# Side-chain preferences at a nanobody interface with a Megamonas repeat protein

The target was a tetratricopeptide repeat-containing protein from Megamonas, or possibly one domain of it, with this sequence: MFSFLKNLFGTNNNENSDNENIKKTIDTESLEKEFIQLKEQLSTSNDNNIIEILNKLGEVCTNLNKIDDAISYYEQSLKKQPTLGKASTDLLKLYNIKRKEASLAKDDNLIQFYLEKIDNLMKLNKETMKKSITY

Its binding site was largely helical, with contributions from loops. The binder was a 117-residue nanobody, which started from this sequence: EVQLVESGGGLVQPGGSLTLSCAASGFTVSDNLMAWYRQAPGKKRELVAFINLVGDTNYMDSVKGRFTISRDNAKNSVYLQMNSLRAEDTAVYYCAAYIRSPGPPSWGQGTLVTVSS

A model of the two together, with the target as the first chain:
Amino acid sequence: MFSFLKNLFGTNNNENSDNENIKKTIDTESLEKEFIQLKEQLSTSNDNNIIEILNKLGEVCTNLNKIDDAISYYEQSLKKQPTLGKASTDLLKLYNIKRKEASLAKDDNLIQFYLEKIDNLMKLNKETMKKSITY
Amino acid sequence: EVQLVESGGGLVQPGGSLTLSCAASGFTVSDNLMAWYRQAPGKKRELVAFINLVGDTNYMDSVKGRFTISRDNAKNSVYLQMNSLRAEDTAVYYCAAYIRSPGPPSWGQGTLVTVSS
């Protein structure tokens, strides 16, 4: 587990910041422990806490640079409870990262896929904003 | 600590223009979904426009082409430029920030816009 993440940080880095790499490695180990704890909580949680756990999993995966996993957790969260807060805004950032990566790779199908994801999120946001007024 | 302070409302004649401002504190405007709402007398509060983190905007149909939402990240502020104002635009205008998840938006106190001869 830890050696995989050290390879991600250390193999091709020209930044010359050994203290920053050591801090990043320690932060990564803490995040991986938190990920494992959250996954255990998710499997045993009642309905009251599932949204909070999914959102935290999204945050932890984002910080671990596991972008596809982060997207999945935020999508699950918004499907259970549409919101306009951090889960929605983080998901938009992640979709835009994936769209930009697809654009650099000139992958037209993948570009269109993430553009549709962004458009659907905009539609969900608009509908959620309309509903929040009735209460 | 989260605060939204609207300003720029007032009395204006039909066809006139106003710029509404929303100064935000306690959070970063560019990290959040920001919106303008309005509430006319005796009516429900309704969405007018919103702007997302990447700068995409959306408008209700009755204001498209007349209103423009924008933001200034350096001033941590959101704006609503209102042109070609009509009597039906008369309302209290509210800035909204969607920073809690889940939960209601954070609201400002509102600024009154009156379009009247």
């Amino acid at each position: 587990m830890f050696s995989f993440l050290k390879n991600l940080f250390g193999t091709n880095n020209n930044e010359n910041s050994d203290n920053e790499n050591i801090k990043k490695t320690i932060d990564t180990e803490s995040l991986e422990k938190e990920f494992i704890q959250l996954k255990e909580q998710l499997s045993t949680s009642n309905d009251n806490n599932i949204i909070e756990i999914l959102n935290k999993l999204g945050e932890v995966c984002t910080n671990l640079n596991k972008i596809d996993d982060a997207i999945s957790y935020y999508e699950q969260s918004l499907k259970k409870q549409p919101t306009l807060g951090k889960a929605s805004t983080d998901l938009l950032k992640l979709y835009n990262i994936k769209r930009k990566e697809a654009s650099l790779a000139k992958d037209d199908n993948l570009i269109q896929f993430y553009l549709e994801k962004i458009d659907n999120l905009m539609k969900l946001n608009k509908e959620t904003m309309k509903k929040s007024i009735t209460y | 600590e989260v605060q939204l302070v609207e300003s720029g409302g007032g009395l204006v004649q039909p066809g006139g223009s106003l710029t509404l401002s929303c100064a935000a504190s306690g959070f970063t405007v560019s990290d959040n979904l920001m919106a303008w709402y309005r509430q006319a007398p005796g009516k429900k509060r309704e969405l007018v426009a919103f702007i997302n983190l990447v700068g995409d905007t959306n408008y209700m149909d009755s204001v498209k082409g007349r209103f423009t939402i924008s933001r200034d990240n350096a001033k941590n502020s959101v704006y609503l430029q209102m042109n070609s104002l009509r009597a039906e635009d008369t309302a209290v205008y509210y800035c909204a920030a969607y920073i809690r998840s889940p939960g209601p938006p954070s609201w400002g106190q509102g600024t009154l816009v009156t379009v009247s001869s």

Residues are numbered sequentially along each chain, not by an antibody scheme. The site drew mainly on two stretches of the target, Gln81 to Asn96 and Ile118 to Tyr135, both mixing hydrophobic and polar side chains. All structures and binding effects described here were computed, and none was measured. Each candidate carried one substitution and was compared with the baseline, the best design up to that point.

## CDR2 and the target helices

Changing the binder's asparagine 58 to tyrosine was predicted to weaken the interaction with the target greatly. Asn58, in the second complementarity-determining region (CDR2), had rested against target Lys126 and formed a hydrogen bond with it. With tyrosine, the complex could not be modelled reliably. The short amide probably met the lysine at a distance that a bulky ring could not reproduce, even one bearing a hydroxyl.

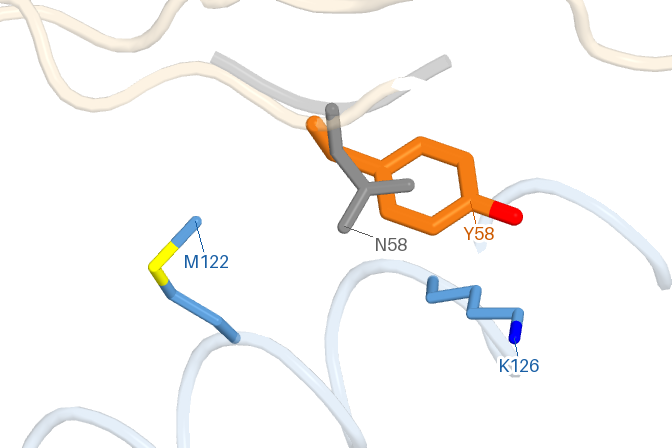
Asparagine 58 to tyrosine is shown with the old side chain in gray, the new one in orange and target Met122 and Lys126 in blue. Only one of the repeated predictions is pictured each time, with dashes for its possible hydrogen bonds; only those that persist from model to model count as bonds in the text.

The predicted grip of the phenylalanine 50 to leucine variant loosened sharply. Binder Phe50, also in CDR2, had lain against target Met122, Lys126 and Met129, which occupy successive turns of a helix. Two methionines and the hydrocarbon stem of a lysine offer a broad surface for an aromatic ring. Leucine kept the hydrophobicity without the flat face, and no dependable binding arrangement emerged.

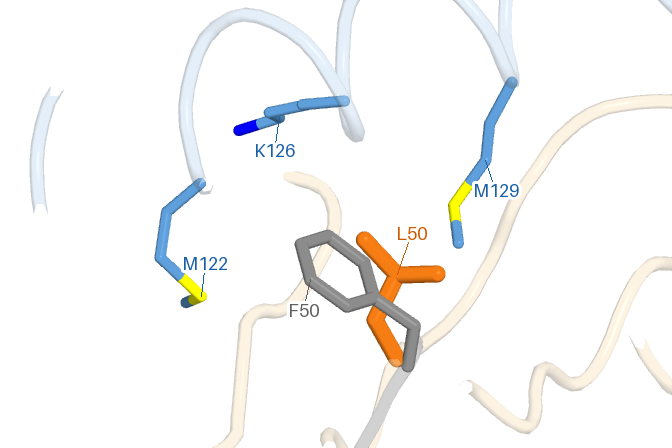
Phenylalanine 50 to leucine is overlaid on the earlier design's pose, beside target Met122, Lys126 and Met129.

When the binder was changed from leucine 53 to serine, what followed was an enhancement of predicted binding. This CDR2 leucine had pressed against target Thr89, Leu92 and Lys93, whereas serine only grazed them. In the binder's framework, Met60 gained contact with target Lys130 and Trp107 lost contact with target Ile133. These shifts did not clearly explain the gain. The Ser53 candidate became the baseline.

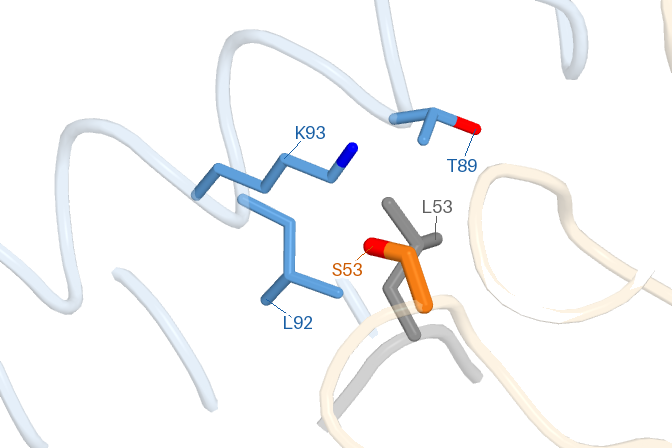
Leucine 53 to serine is shown with target Thr89, Leu92 and Lys93.

Modelled in complex with the target, the valine 54 to leucine variant appeared a much stronger binder. In the baseline, this CDR2 valine had touched only target Leu92, while leucine also reached Asn96 and Ile118, plausibly because its extra carbon let it span the neighbouring helices. Elsewhere, binder Lys44 met target Tyr135, binder Ile99 formed a backbone-to-backbone hydrogen bond with target Lys86, and binder Ser101 bonded to the backbone of target Ala87. Leu54 was carried forward with Ser53.

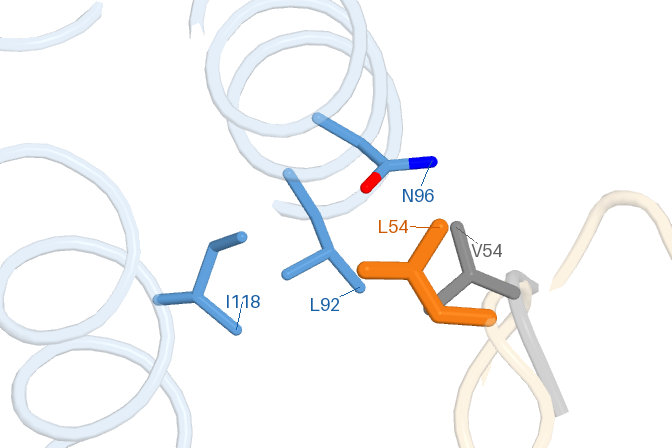
Valine 54 to leucine is shown with target Leu92, Asn96 and Ile118.

Reverting serine 53 to leucine was predicted to leave the interaction essentially alone. Close contact with target Thr89, Leu92 and Lys93 returned, while the backbone bond between binder Ile99 and target Lys86 disappeared, and the two effects may have cancelled. Serine's earlier advantage thus seemed to depend on context, as it was no longer evident beside Leu54. The baseline kept Ser53.

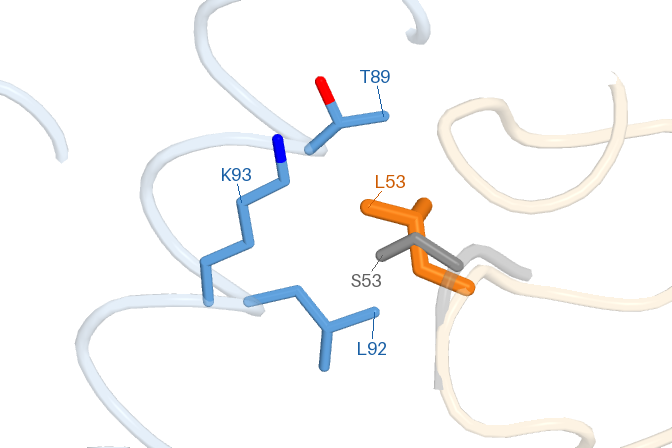
Serine 53 to leucine appears beside target Thr89, Leu92 and Lys93.

## CDR3 and CDR2 along the methionine-bearing helix

With tyrosine 98 changed to lysine, the binder's computed hold on the target slackened severely. Tyr98, in CDR3, had lain against target Leu84 and Met129, but the lysine variant could not be placed with any certainty. A flexible, charged side chain was presumably a poor replacement for a ring beside these two nonpolar residues.

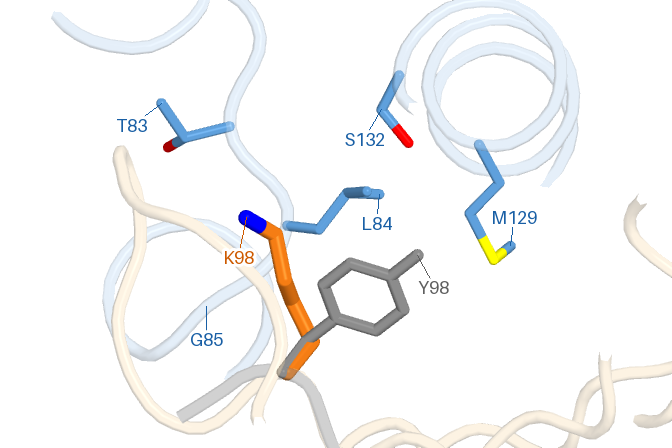
Tyrosine 98 to lysine is superimposed on the earlier design's pose, with target Thr83, Leu84, Gly85, Met129 and Ser132.

The substitution of asparagine 58 to phenylalanine brought a large impairment in predicted binding. The ring still leaned on target Lys126 but could not hydrogen-bond to it. Binder Tyr59 also lost its backbone bond to that lysine, and binder Lys44 and Ile99 lost their respective contacts with target Tyr135 and Lys86. Together with the tyrosine result, this suggested that position 58 needed a compact polar group more than added surface.

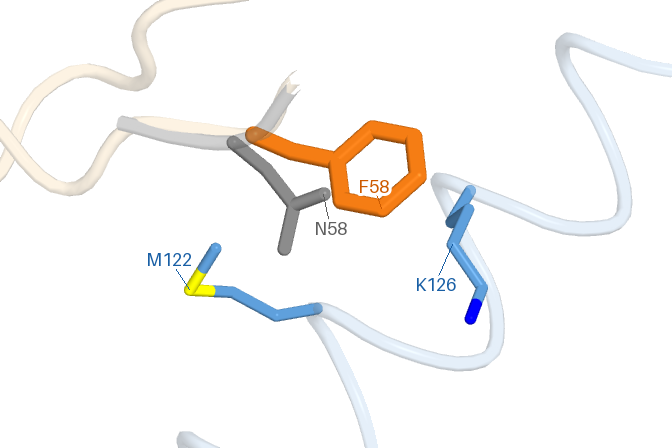
Asparagine 58 to phenylalanine is shown with target Met122 and Lys126.

In the model, the tyrosine 98 to aspartate variant was seemingly a far weaker binder. No trustworthy complex replaced the one in which the ring had covered target Leu84 and Met129. Aspartate is short, and its charge is costly to remove from water. Since both signs of charge had fared badly, the loss of tyrosine's nonpolar packing was a likelier cause than a particular electrostatic repulsion.

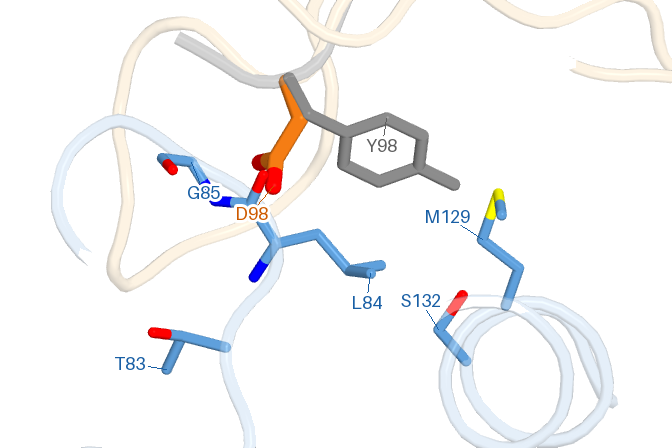
Tyrosine 98 to aspartate is overlaid on the earlier design's pose, near target Thr83, Leu84, Gly85, Met129 and Ser132.

Converting phenylalanine 50 to isoleucine weakened the computed interaction considerably. The binder's position became uncertain, so no contacts could be assigned in place of those with target Met122, Lys126 and Met129. Isoleucine has the same size as leucine but branches nearer the backbone, and neither shape appeared able to stand in for the ring.

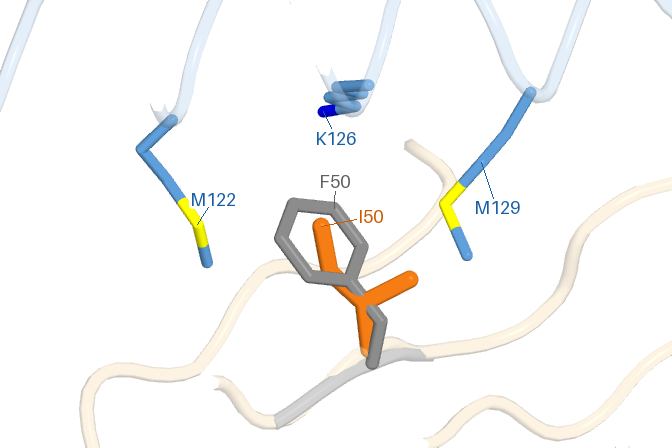
Phenylalanine 50 to isoleucine is shown with target Met122, Lys126 and Met129.

## CDR2 around target Leu92 and Met122

The modelled grip of the leucine 54 to tryptophan variant loosened markedly. Tryptophan kept contact with target Leu92 and Asn96 and even added a hydrogen bond to the latter. However, it no longer engaged target Ile118, and binder Ile99 lost its backbone bond to target Lys86. The rigid indole probably fitted between the helices less well than leucine, at a cost that the new hydrogen bond did not repay.

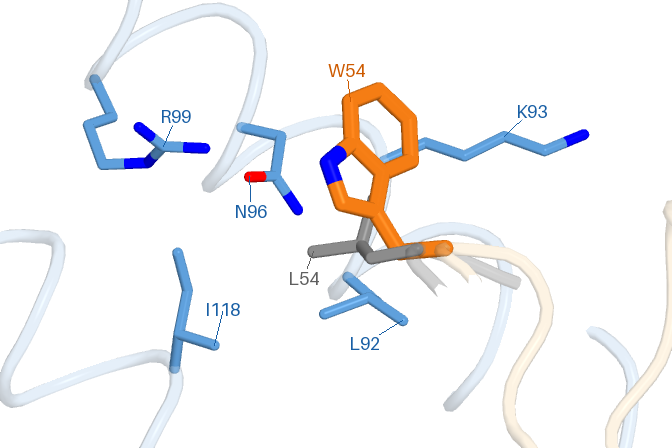
Leucine 54 to tryptophan appears among target Leu92, Lys93, Asn96, Arg99 and Ile118.

Another candidate changed phenylalanine 50 to asparagine, and the predicted consequence was a severe impairment of binding. The calculation settled on no convincing orientation. A small amide would be expected to cover little of the surface formed by target Met122, Lys126 and Met129, and the methionines would offer it poor hydrogen-bonding partners.

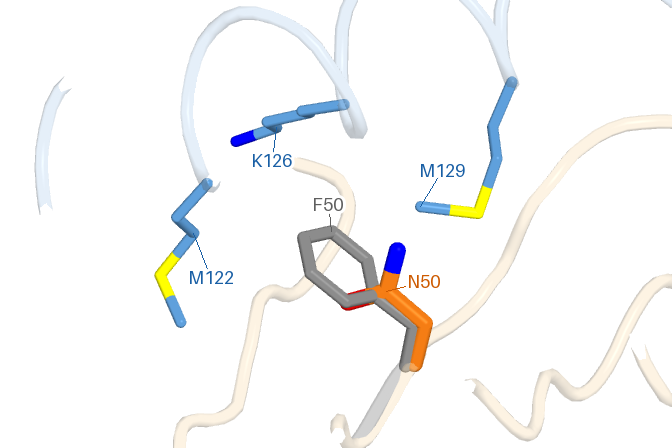
Phenylalanine 50 to asparagine is laid onto the earlier design's pose, with target Met122, Lys126 and Met129.

The phenylalanine 50 to serine variant, when modelled, likewise seemed a much weaker binder and lacked a well-defined placement. Serine would leave most of the ring's space against the target helix empty. Because the hydrophobic replacements had also done badly, lost size and shape offered a more consistent explanation than polarity alone.

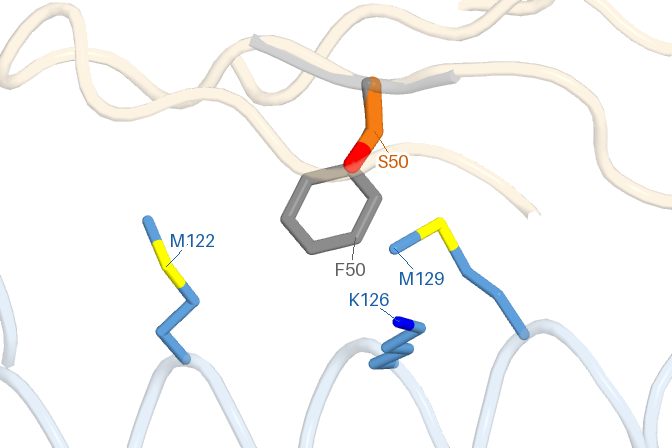
Phenylalanine 50 to serine is superimposed on the earlier design's pose, beside target Met122, Lys126 and Met129.

Trimming serine 53 to glycine left the predicted interaction about where it was. Serine had lightly brushed target Thr89, Leu92 and Lys93, and glycine retained only a faint contact with Leu92. With Leu54 present in the binder, leucine, serine and glycine had all performed similarly, which implied that this side chain contributed little on balance. Ser53 stayed in the baseline.

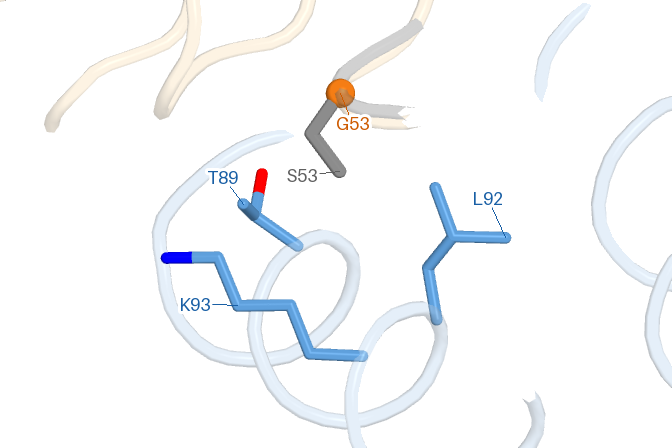
Serine 53 to glycine is shown with target Thr89, Leu92 and Lys93.

## The target's Leu84 loop and the nearby helical face

The predicted hold of the tyrosine 98 to leucine variant was far looser, although leucine still touched target Leu84 and Met129. Binder Pro104 replaced Lys44 against target Tyr135, and binder Ile99 and Ser101 lost their hydrogen bonds to the backbone of target Lys86 and Ala87. Hydrophobic contact alone thus appeared insufficient. Tyrosine may also have held the adjoining CDR3 residues in position for bonding.

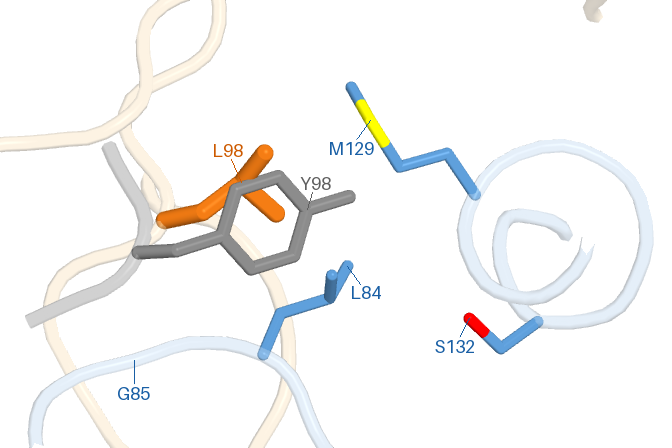
Tyrosine 98 to leucine is shown with target Leu84, Gly85, Met129 and Ser132.

Changing the binder's aspartate 56 to lysine led to a large impairment in computed binding. Asp56, in CDR2, had rested against target Met122, whereas lysine found no stable partner and the binder adopted a different orientation. A positive charge may have been unwelcome near a lysine-rich site, although the aspartate had shown no salt bridge and the added length could also have mattered.

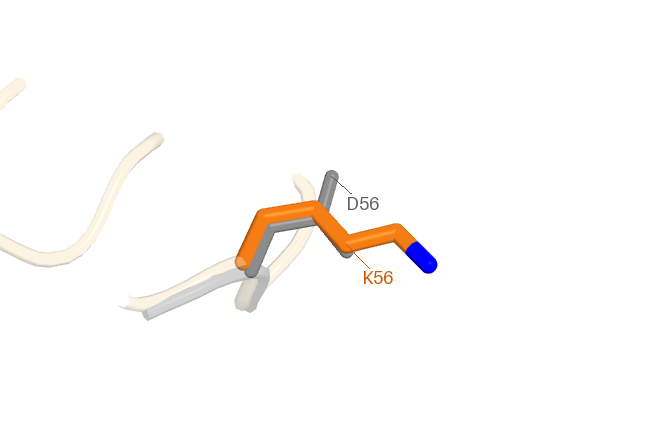
Aspartate 56 to lysine is shown with the old binder laid onto the new pose, where no target residue lies close enough to be drawn.

Modelled with the target, the phenylalanine 50 to valine variant looked a far poorer binder, and its orientation remained unresolved. Valine was probably too short to span target Met122, Lys126 and Met129 as the ring had done, in keeping with the results for the larger aliphatic residues.

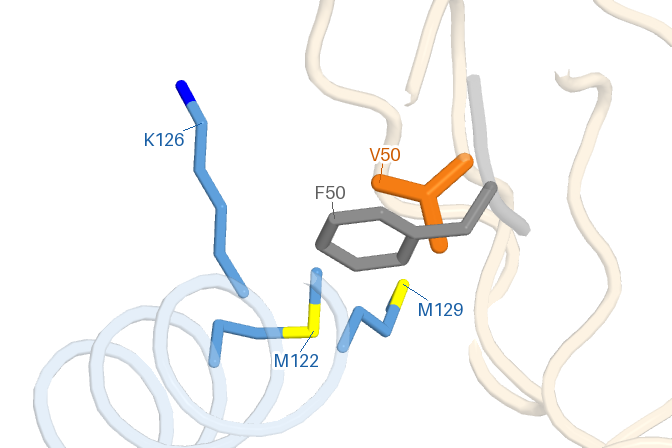
Phenylalanine 50 to valine appears beside target Met122, Lys126 and Met129.

The substitution of arginine 100 to phenylalanine was predicted to strengthen the interaction. At this CDR3 position, both side chains made only glancing contact with target Gly85 and Lys86, so direct packing did not account for the gain. Removing a positive charge near Lys86, or altering the loop's preferred shape, might have helped. Phe100 was retained.

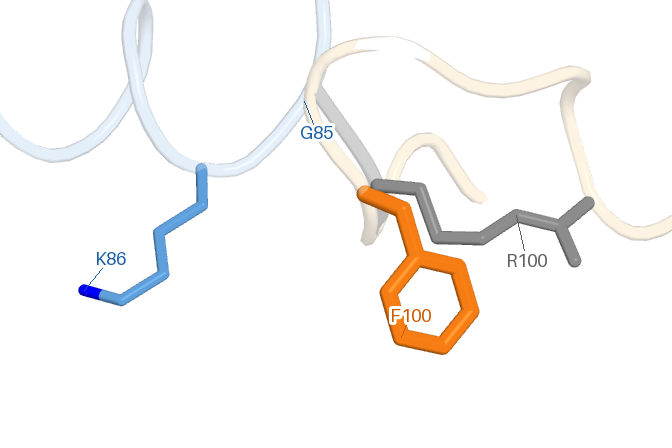
Arginine 100 to phenylalanine is shown with target Gly85 and Lys86.

## The interface as a whole

The best design combined leucine 53 to serine, valine 54 to leucine and arginine 100 to phenylalanine, giving this sequence: EVQLVESGGGLVQPGGSLTLSCAASGFTVSDNLMAWYRQAPGKKRELVAFINSLGDTNYMDSVKGRFTISRDNAKNSVYLQMNSLRAEDTAVYYCAAYIFSPGPPSWGQGTLVTVSS

It was predicted to bind far better than the starting nanobody, and its interface was modelled with confidence. In the binder's CDR1, Asp31 formed a salt bridge with target Lys93, and Leu33 lay against target Leu84, Asn125 and Met129. Framework residues Leu47 and Met60 met target Met129 and Lys130, respectively. Binder Ser101 hydrogen-bonded with target Asn55, Thr83 and the backbone from Gly85 to Ala87. None of these binder positions had been varied, so their individual importance remained unknown.

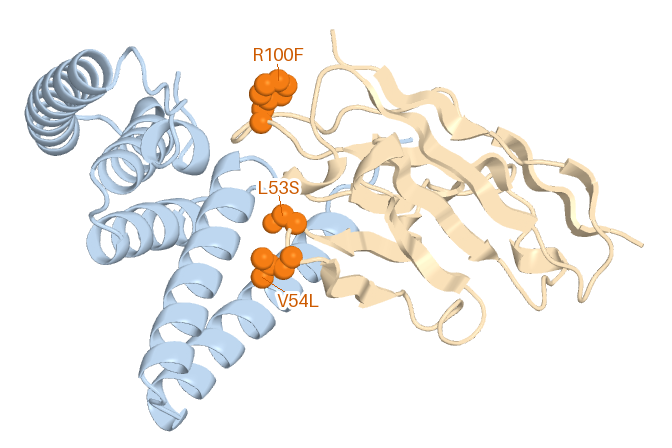
The whole final complex is shown with the target in pale blue, the binder in pale orange and the side chains that differ from the start as orange spheres.

Overall, the predictions favored a binder with two aromatic anchors: Phe50 against target Met122, Lys126 and Met129, and Tyr98 against target Leu84 and Met129. They also favored a compact hydrogen-bonding asparagine at position 58 for target Lys126, and a medium-sized hydrophobic leucine at 54 to reach target Leu92, Asn96 and Ile118. Aspartate was preferred to lysine at 56 and phenylalanine to arginine at 100, while position 53 was permissive once Leu54 was present. The changes to avoid, on these predictions, were non-aromatic replacements at 50 or 98, bulky rings at 54 or 58, and positively charged side chains at 56 or 100.